Stepwise mutation of a minibinder against a bacterial dodecin domain-containing protein

Target sequence: MANVEKVIEVVAQSEKSWEDAAREAVRVASTSLRNLSSISVKNFEATIQGGEITAYRVRAEISFALDSVEGEKGQHLPRTGSGLG

Starting binder sequence: ESEEEEENEDGTYILRFPKDPEARRAALAPLDIDPELAQELYEAMIELITSGPENAPPEIRARYREAHARFIRLVLERLRARAAAS

Co-folded model of the target and the binder:
């Protein structure tokens, strides 16, 4: 029995730190996407200007599970196809 | 905005820190950054992120803070040294 998930790539940025950038990415994704299951960081970057860090950037993949049965409100369909529904 | 030309507007450097250890070593090689320090930072950062903000133990956060500060300080020091030599 397989689980199906969608994966999107996101980039988050912070003036403070990579931790803050990553935290913000998770927080925003949690409000915009349902069934978040994992985050996988691809890389970190920093922009340095004039001897100072001006931006911390995180690239990550966020995965979330699809709503398999109830996502469409199409519950006219039998729940097992055999039970009919 | 318009005043960046008077300082060193060409001082922009993109520090790359990929997740792959070999790529990360290559990206950091020009700055002569200790690979063990980079690895320590990566592991602490990933542990923080994957634990979730509510589940990260205080010692993990402290480890990340120390590794992060040390790594960034070294990077900036190396970049300043290169600018001074030019």
């Amino acid at each position: 029995m397989a689980n199906v998930e969608k994966v999107i790539e996101v980039v988050a940025q912070s003036e403070k730190s990579w931790e803050d950038a990553a935290r913000e990415a998770v927080r925003v994704a949690s409000t915009s996407l349902r069934n978040l299951s994992s985050i996988s960081v691809k890389n970190f970057e920093a922009t340095i200007q004039g001897g100072e860090i001006t931006a911390y950037r995180v690239r990550a993949e966020i995965s979330f599970a699809l709503d398999s049965v109830e996502g469409e409100k199409g519950q006219h369909l039998p729940r097992t196809g055999s039970g009919l529904g | 905005e318009s005043e960046e030309e008077e300082e060193n507007e060409d001082g922009t450097y993109i520090l790359r820190f990929p997740k792959d250890p070999e790529a990360r070593r290559a990206a950091l090689a020009p700055l002569d950054i200790d690979p063990e320090l980079a690895q320590e930072l990566y592991e602490a950062m990933i542990e923080l992120i994957t634990s979730g903000p509510e589940n990260a133990p205080p010692e993990i956060r402290a480890r990340y803070r120390e590794a992060h500060a040390r790594f960034i300080r070294l990077v900036l020091e190396r970049l300043r040294a290169r600018a001074a030599a030019s």

The site combined a target strand, running through Lys42, Phe44, Ala46 and Ile48, with a target helix bearing Trp18, Glu19 and Arg23. The 86-residue binder paired its own strand with the target's through backbone hydrogen bonds, while its third and fourth helices covered the neighbouring hydrophobic side chains.

All structures and effects on binding described here came from computation, not experiment. Each step mutated the template, meaning the best design up to that point. Residues belong to the binder unless marked as the target's.

1. Asn8 to Thr, Arg16 to Ile and Phe71 to Trp were predicted to be severely damaging. The complex could not be modelled reliably, so contacts offered no explanation. Phe71 had rested against target Trp18, where a larger ring may not have fitted, but its effect was not isolated. The starting design remained the template.

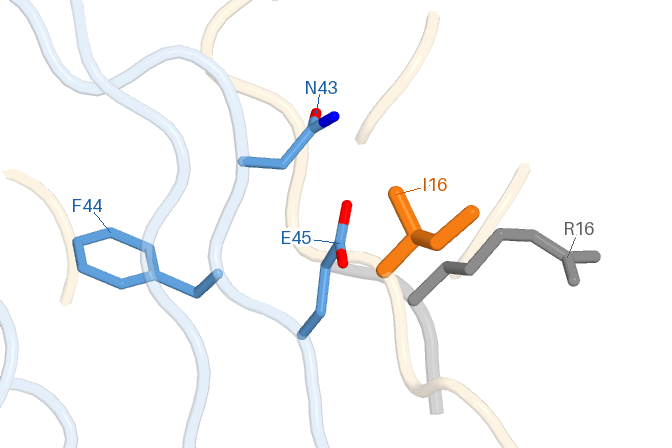
Arg16 to Ile, with the old side chain in gray, the new one in orange, and target Asn43, Phe44 and Glu45 in blue. Each close-up shows one of several predicted models, with close polar atoms joined by dashes; the text goes by what most predictions agree on, which may be fewer bonds.

2. Ile46 to Ser with Glu54 to Asp was predicted to be highly advantageous, and became the template. Ser46, in the third helix, gave up the isoleucine's packing against target Val41 and Phe44, while Asp54, in a loop, formed a new salt bridge to target Arg23. Leu41 and Tyr42 also gained contacts with the target strand. The charge pair, a better-seated helix or both may have helped.

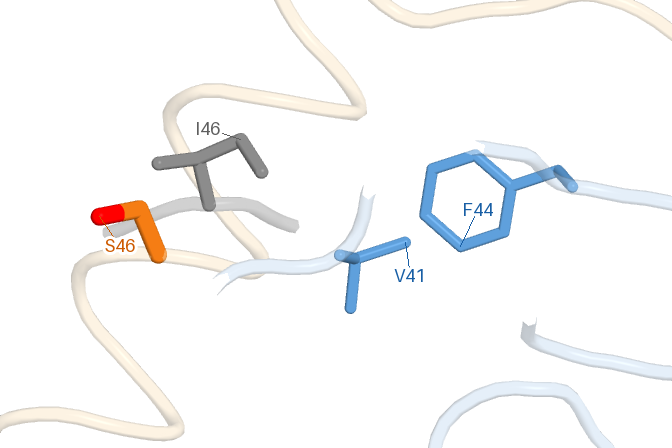
Ile46 to Ser beside target Val41 and Phe44.

3. Tyr42 to Phe and Leu76 to Arg were predicted to be damaging and were dropped. Without its hydroxyl, residue 42 lost its hydrogen bonds to the target backbone. Arg76, in the fourth helix, exchanged packing on target Ile48 for a salt bridge to target Glu52, which apparently did not cover the losses.

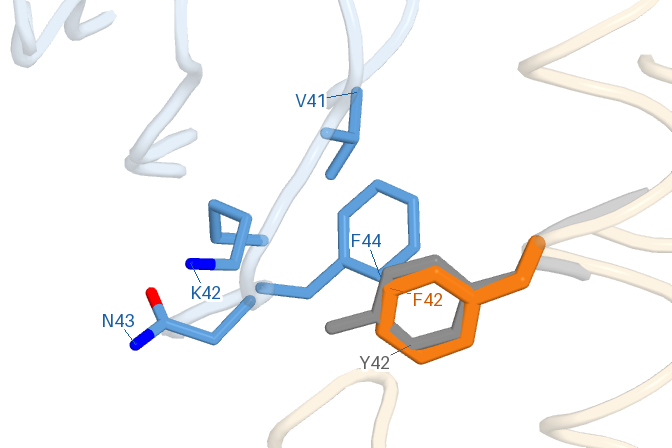
Tyr42 to Phe with target Val41, Lys42, Asn43 and Phe44.

4. For Tyr42 to Leu with Arg65 to Glu, the predicted effect was strongly damaging. Leucine still reached target Phe44 but lost the tyrosine's hydrogen bonds and its contacts with target Val41 and Lys42. Arg65 had only grazed target Glu19, making the missing ring the likelier cause.

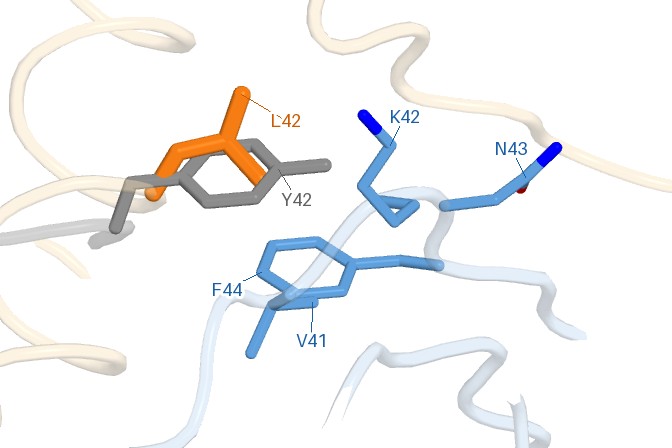
Tyr42 to Leu against target Val41 through Phe44.

5. Phe17 to Leu, Tyr42 to Phe and Met45 to Gly were together predicted to be advantageous, and all entered the template. Leu17 preserved the strand's contacts with target Trp18 and Phe44, and Phe42 stayed on target Val41 and Phe44. Gly45 surrendered nearly all the methionine's packing, but Ser46 now met target Val41, and Ile49 gained target Val41 and Phe44. Removing bulk may have let the third helix settle more snugly.

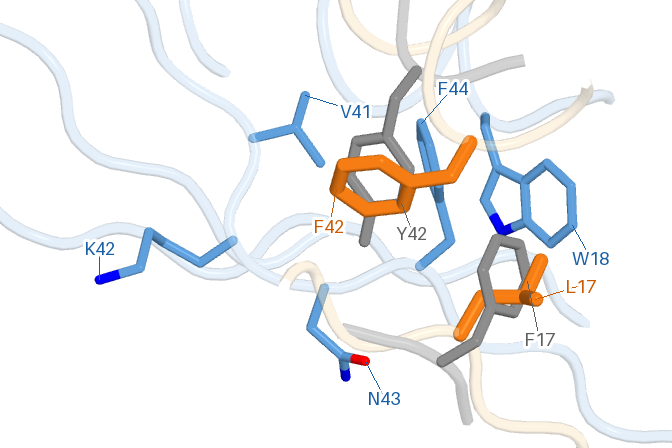
Tyr42 to Phe and Phe17 to Leu around target Trp18, Val41 and Phe44.

6. Lys19 to Glu, Leu28 to His and Thr50 to Arg were predicted to be tolerated, with no gain to carry forward. Glu19, just past the strand, kept its backbone hydrogen bond to target Lys42 and added a salt bridge to it. Arg50 lost the threonine's hydrogen bond to the backbone of target Ile39, and residue 28 lay outside the interface.

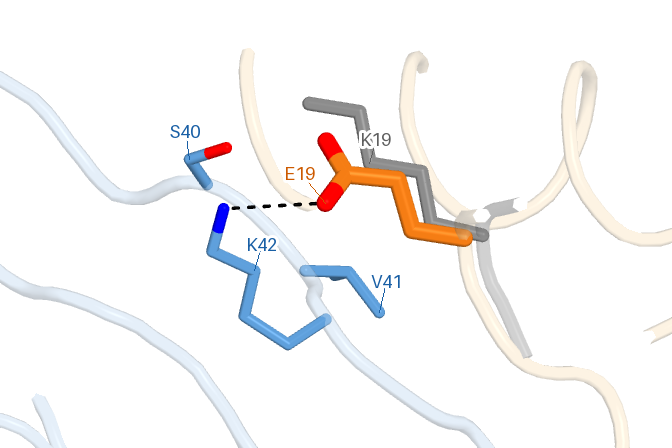
Lys19 to Glu near target Ser40, Val41 and Lys42.

7. Leu15 to His, Pro18 to Asp, Gly45 to Tyr and Leu76 to His were predicted to be very damaging. His15 and His76 lost the leucines' packing on target Ala46 and Ile48, respectively, and Tyr45 placed a large ring against target Trp18 and Phe44. Lost hydrophobic contact or crowding may have outweighed new hydrogen bonds to target Asn43 and Gly51.

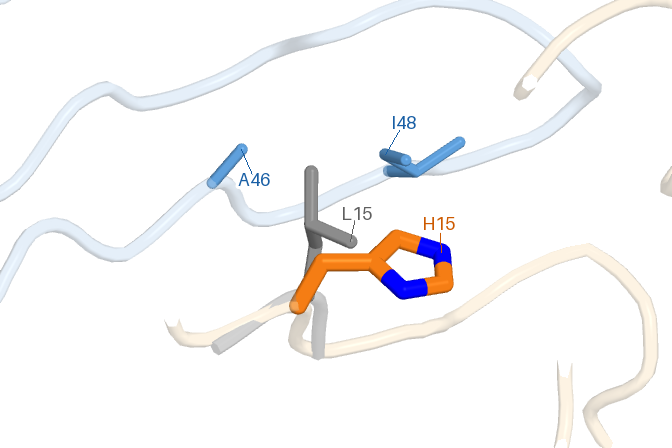
Leu15 to His beside target Ala46 and Ile48.

8. Lys19 to Glu with Ala67 to Leu was predicted to be neutral, and the template stood. Residue 67 made no lasting target contact in either form. The salt bridge from Glu19 to target Lys42 returned, again without benefit, perhaps because water competes well for such charges.

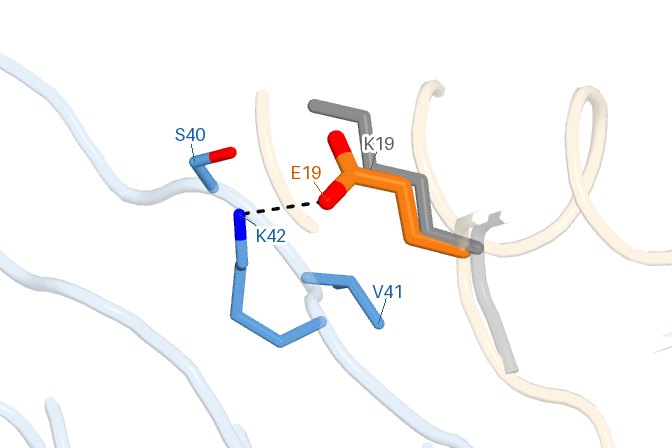
Lys19 to Glu alongside target Ser40 through Lys42.

9. Phe42 to Tyr, Leu48 to Val and Leu76 to Pro made a combination predicted to be severely damaging. Tyr42 regained hydrogen bonds to the target backbone, but the shorter Val48 scarcely reached target Glu19, and Pro76 lost target Ile48. Proline, which lacks a backbone amide hydrogen, may also have disturbed the fourth helix.

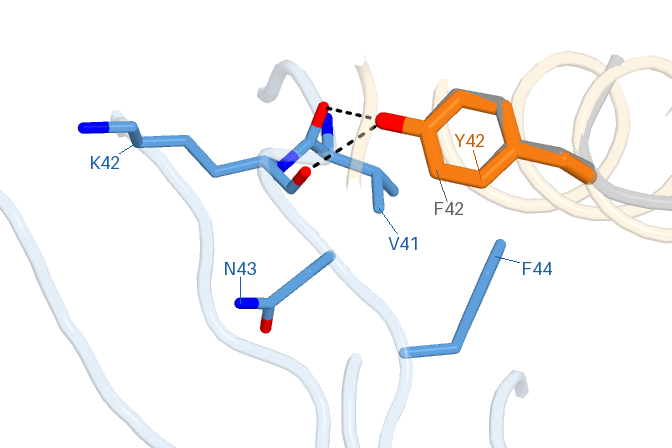
Phe42 to Tyr with target Val41, Lys42 and Phe44.

10. Leu17 to Phe, Phe42 to Tyr and Ser46 to Ile, all returns to starting residues, were predicted to be strongly damaging. Ile46 packed against target Val41 and Phe44, but residue 17 lost target Trp18, residue 42 lost target Val41, and Ile49 and Thr50 both let go of target Ile39. Bulk at position 46 may have shifted the helix, consistent with step 2.

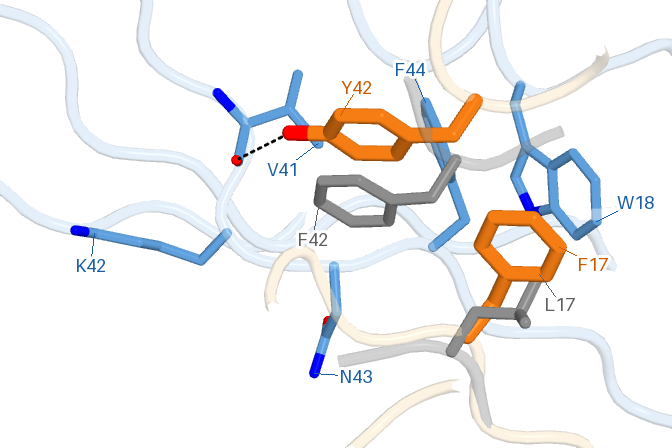
Leu17 to Phe and Phe42 to Tyr around target Trp18, Val41 and Phe44.

11. Ile14 to Tyr, Leu17 to Pro, Gly45 to Glu and Leu79 to His were predicted to be highly damaging. No dependable bound structure emerged, leaving the cause uncertain. Proline could have disrupted the backbone pairing with target Phe44, while Glu45 and His79 would have brought polar groups to hydrophobic target Phe44 and Ile48.

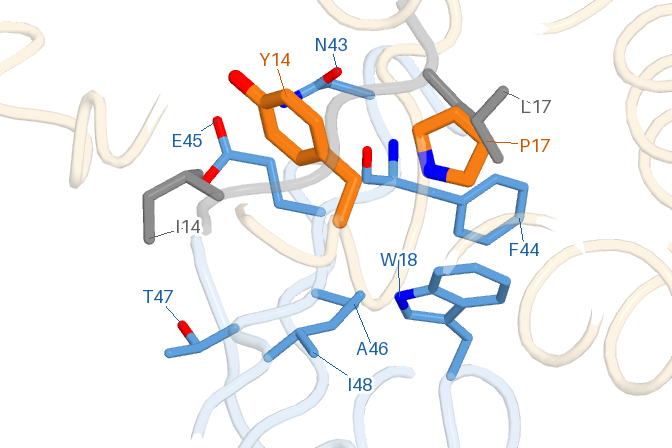
Ile14 to Tyr and Leu17 to Pro, laid onto the template's pose, with target Trp18 and Asn43 through Ile48.

12. With Ile14 to Glu, Leu15 to Ile, Leu17 to Asp and Arg61 to Lys, the predicted effect was very damaging. Residues 15 and 17 lost their backbone hydrogen bonds to target Ala46 and Phe44, and Glu14 lay near the like-charged target Glu45. Lys61 did not keep the arginine's salt bridge to target Glu19. Acids in place of hydrophobic residues probably helped unseat the strand.

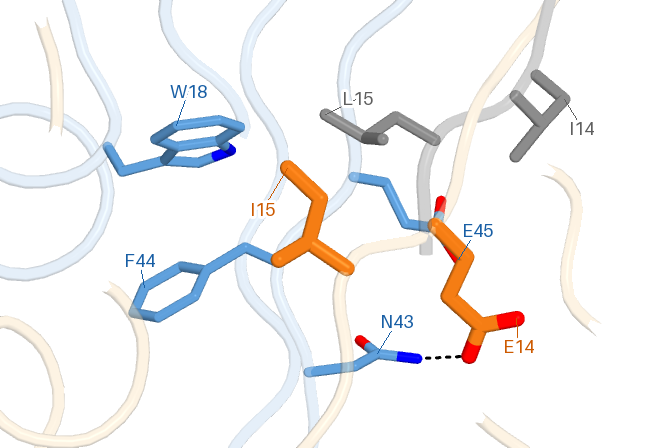
Leu15 to Ile and Ile14 to Glu, with the old binder laid onto the new pose, near target Trp18, Phe44 and Glu45.

13. Lys19 to Leu and Gly45 to Met were predicted to be strongly damaging. Leu19 retained the contacts with target Lys42. Met45 added packing on target Trp18, Glu19 and Phe44, yet Ser46 lost target Val41, as it had with Tyr45. A large side chain here may have propped the helix away, although Leu19 could also have contributed.

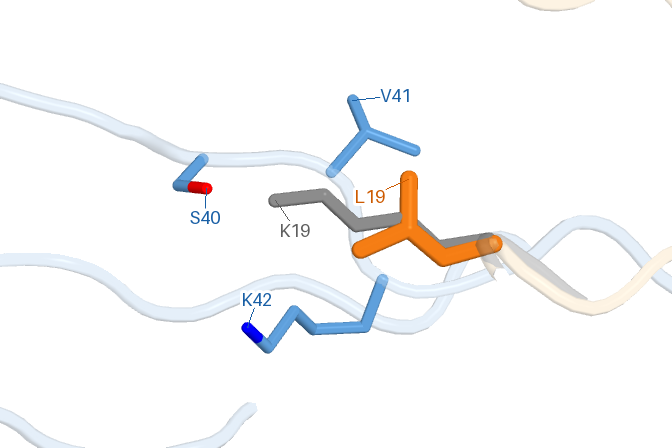
Lys19 to Leu near target Ser40, Val41 and Lys42.

14. Thr50 to Arg, Asn55 to Thr, Ile72 to Phe and Leu74 to Ile were predicted to be advantageous, and the set became the template. In the fourth helix, Ile72 had touched only target Ile53, whereas Phe72 also reached target Trp18, Ala46 and Ile48. Residues 55 and 74 stayed off the target, and Arg50 lost a hydrogen bond to target Ile39. The ring's broader hydrophobic coverage was a plausible contributor, but was not tested alone.

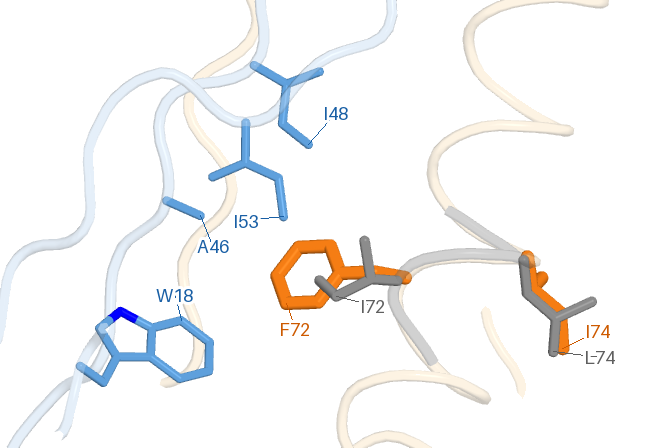
Ile72 to Phe and Leu74 to Ile with target Trp18, Ala46, Ile48 and Ile53.

15. Gly11 to Ile, Leu15 to Asp and Lys19 to Asp were predicted to be severely damaging. The binder could not be placed with confidence, so any cause was conjecture. Leu15 had paired with target Ala46, and aspartate, being charged and a poor strand former, may have undermined that pairing.

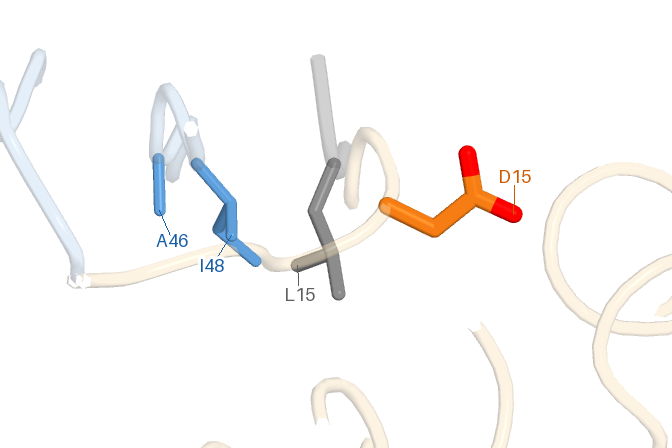
Leu15 to Asp, laid onto the template's pose, beside target Ala46 and Ile48.

16. Tyr13 to Val and Ser86 to Gln were predicted to be tolerated but were not kept. Val13 preserved the backbone hydrogen bond with target Ile48, suggesting that the main chain mattered more here than the ring. Terminal residue 86 stayed clear of the target, and Leu17 lost its packing at no evident cost.

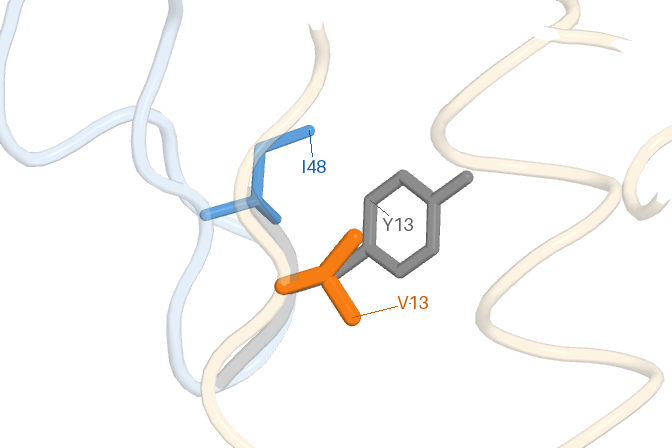
Tyr13 to Val next to target Ile48.

17. Ile49 to Val with Tyr64 to Ile was predicted to be highly damaging. Val49 still met target Ala22 and Ile39 but fell short of target Val41 and Phe44. Ile64 lost both the tyrosine's packing on target Trp18 and its hydrogen bond to target Glu19. Shorter reach at either position could have been responsible.

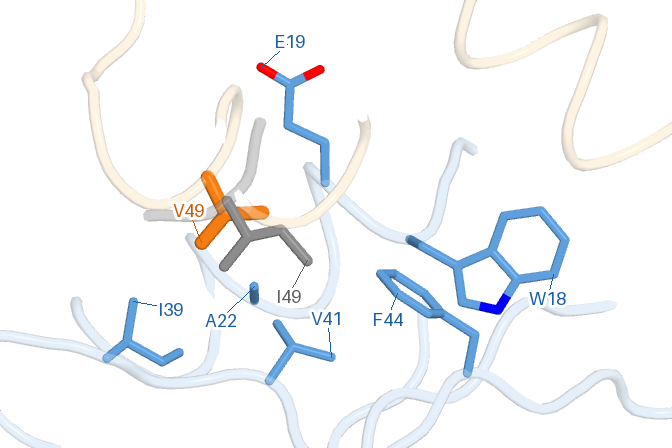
Ile49 to Val among target Ala22, Ile39, Val41 and Phe44.

18. Glu3 to Asp, Lys19 to Glu and Phe72 to Met were predicted to be neutral overall, leaving the template unchanged. Residue 3 was outside the interface, Glu19 again formed its salt bridge to target Lys42, and Met72 touched only target Ile53. Either the ring's extra contacts mattered less than step 14 suggested, or other changes, such as renewed packing of Leu15 on target Ala46, offset their loss.

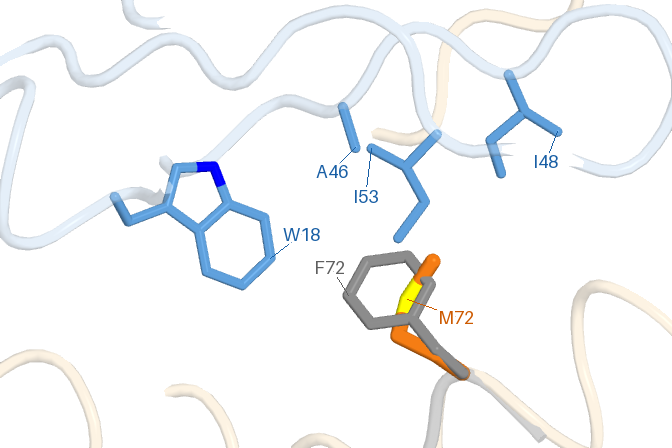
Phe72 to Met with target Trp18, Ala46, Ile48 and Ile53.

19. Leu17 to Phe and Asp54 to Glu were predicted to be damaging. Phe17 made the same contacts as leucine, whereas Glu54 lost the salt bridge to target Arg23, and neighbouring Pro53 came off target Glu19. This pointed to the shorter acid suiting the loop, as in step 2, without excluding a cost from Phe17.

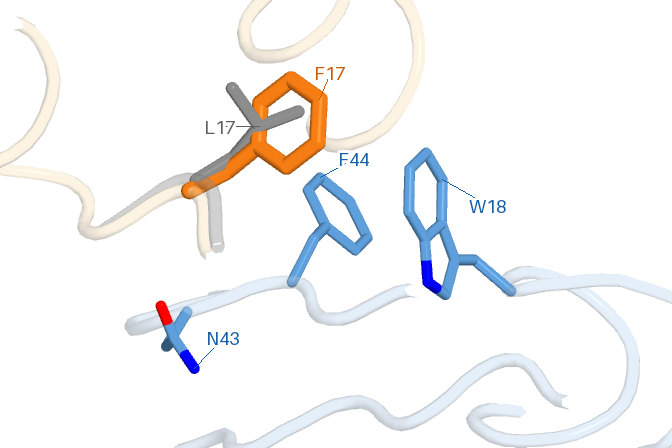
Leu17 to Phe beside target Trp18, Asn43 and Phe44.

The best design was the template from step 14, predicted to be far better than the start. It carried Phe17 to Leu, Tyr42 to Phe, Met45 to Gly, Ile46 to Ser, Thr50 to Arg, Glu54 to Asp, Asn55 to Thr, Ile72 to Phe and Leu74 to Ile, and its interface was modelled with confidence.

Final binder sequence: ESEEEEENEDGTYILRLPKDPEARRAALAPLDIDPELAQELFEAGSELIRSGPDTAPPEIRARYREAHARFFRIVLERLRARAAAS

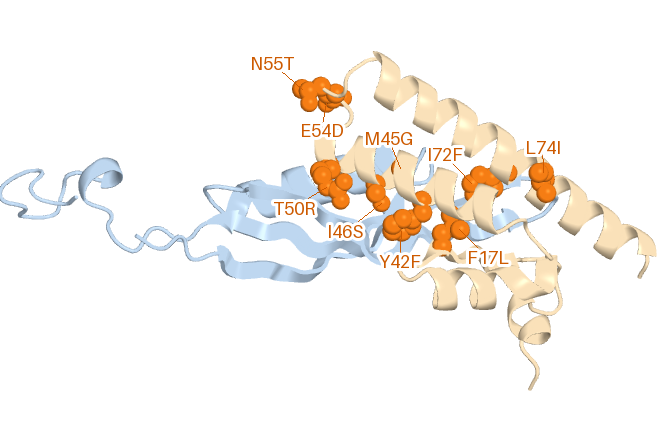
The final complex, with the target in pale blue, the binder in pale orange and side chains that differ from the start as orange spheres.

Against this target, the predictions favored a binder whose residues 13, 15, 17 and 19 paired backbone to backbone with target Ile48, Ala46, Phe44 and Lys42. Leucine suited positions 15 and 17, while position 13 accepted valine and position 19 glutamate. Over the target's hydrophobic patch of Trp18, Val41, Phe44 and Ile48, they favored aromatic rings at 42 and 64, isoleucine at 49, leucines at 41, 76 and 79, and phenylalanine or methionine at 72. Small residues at 45 and 46 appeared to let that layer fit closely, with Leu48 and Tyr64 meeting target Glu19 and Asp54 pairing with target Arg23.

Although mutations were always tested in groups, the predictions argued against bulk at 45 and 46, acids at 15 and 17, proline in the strand or fourth helix, shortened side chains at 48, 49 and 64, and trading hydrophobic packing at 76 for a polar contact.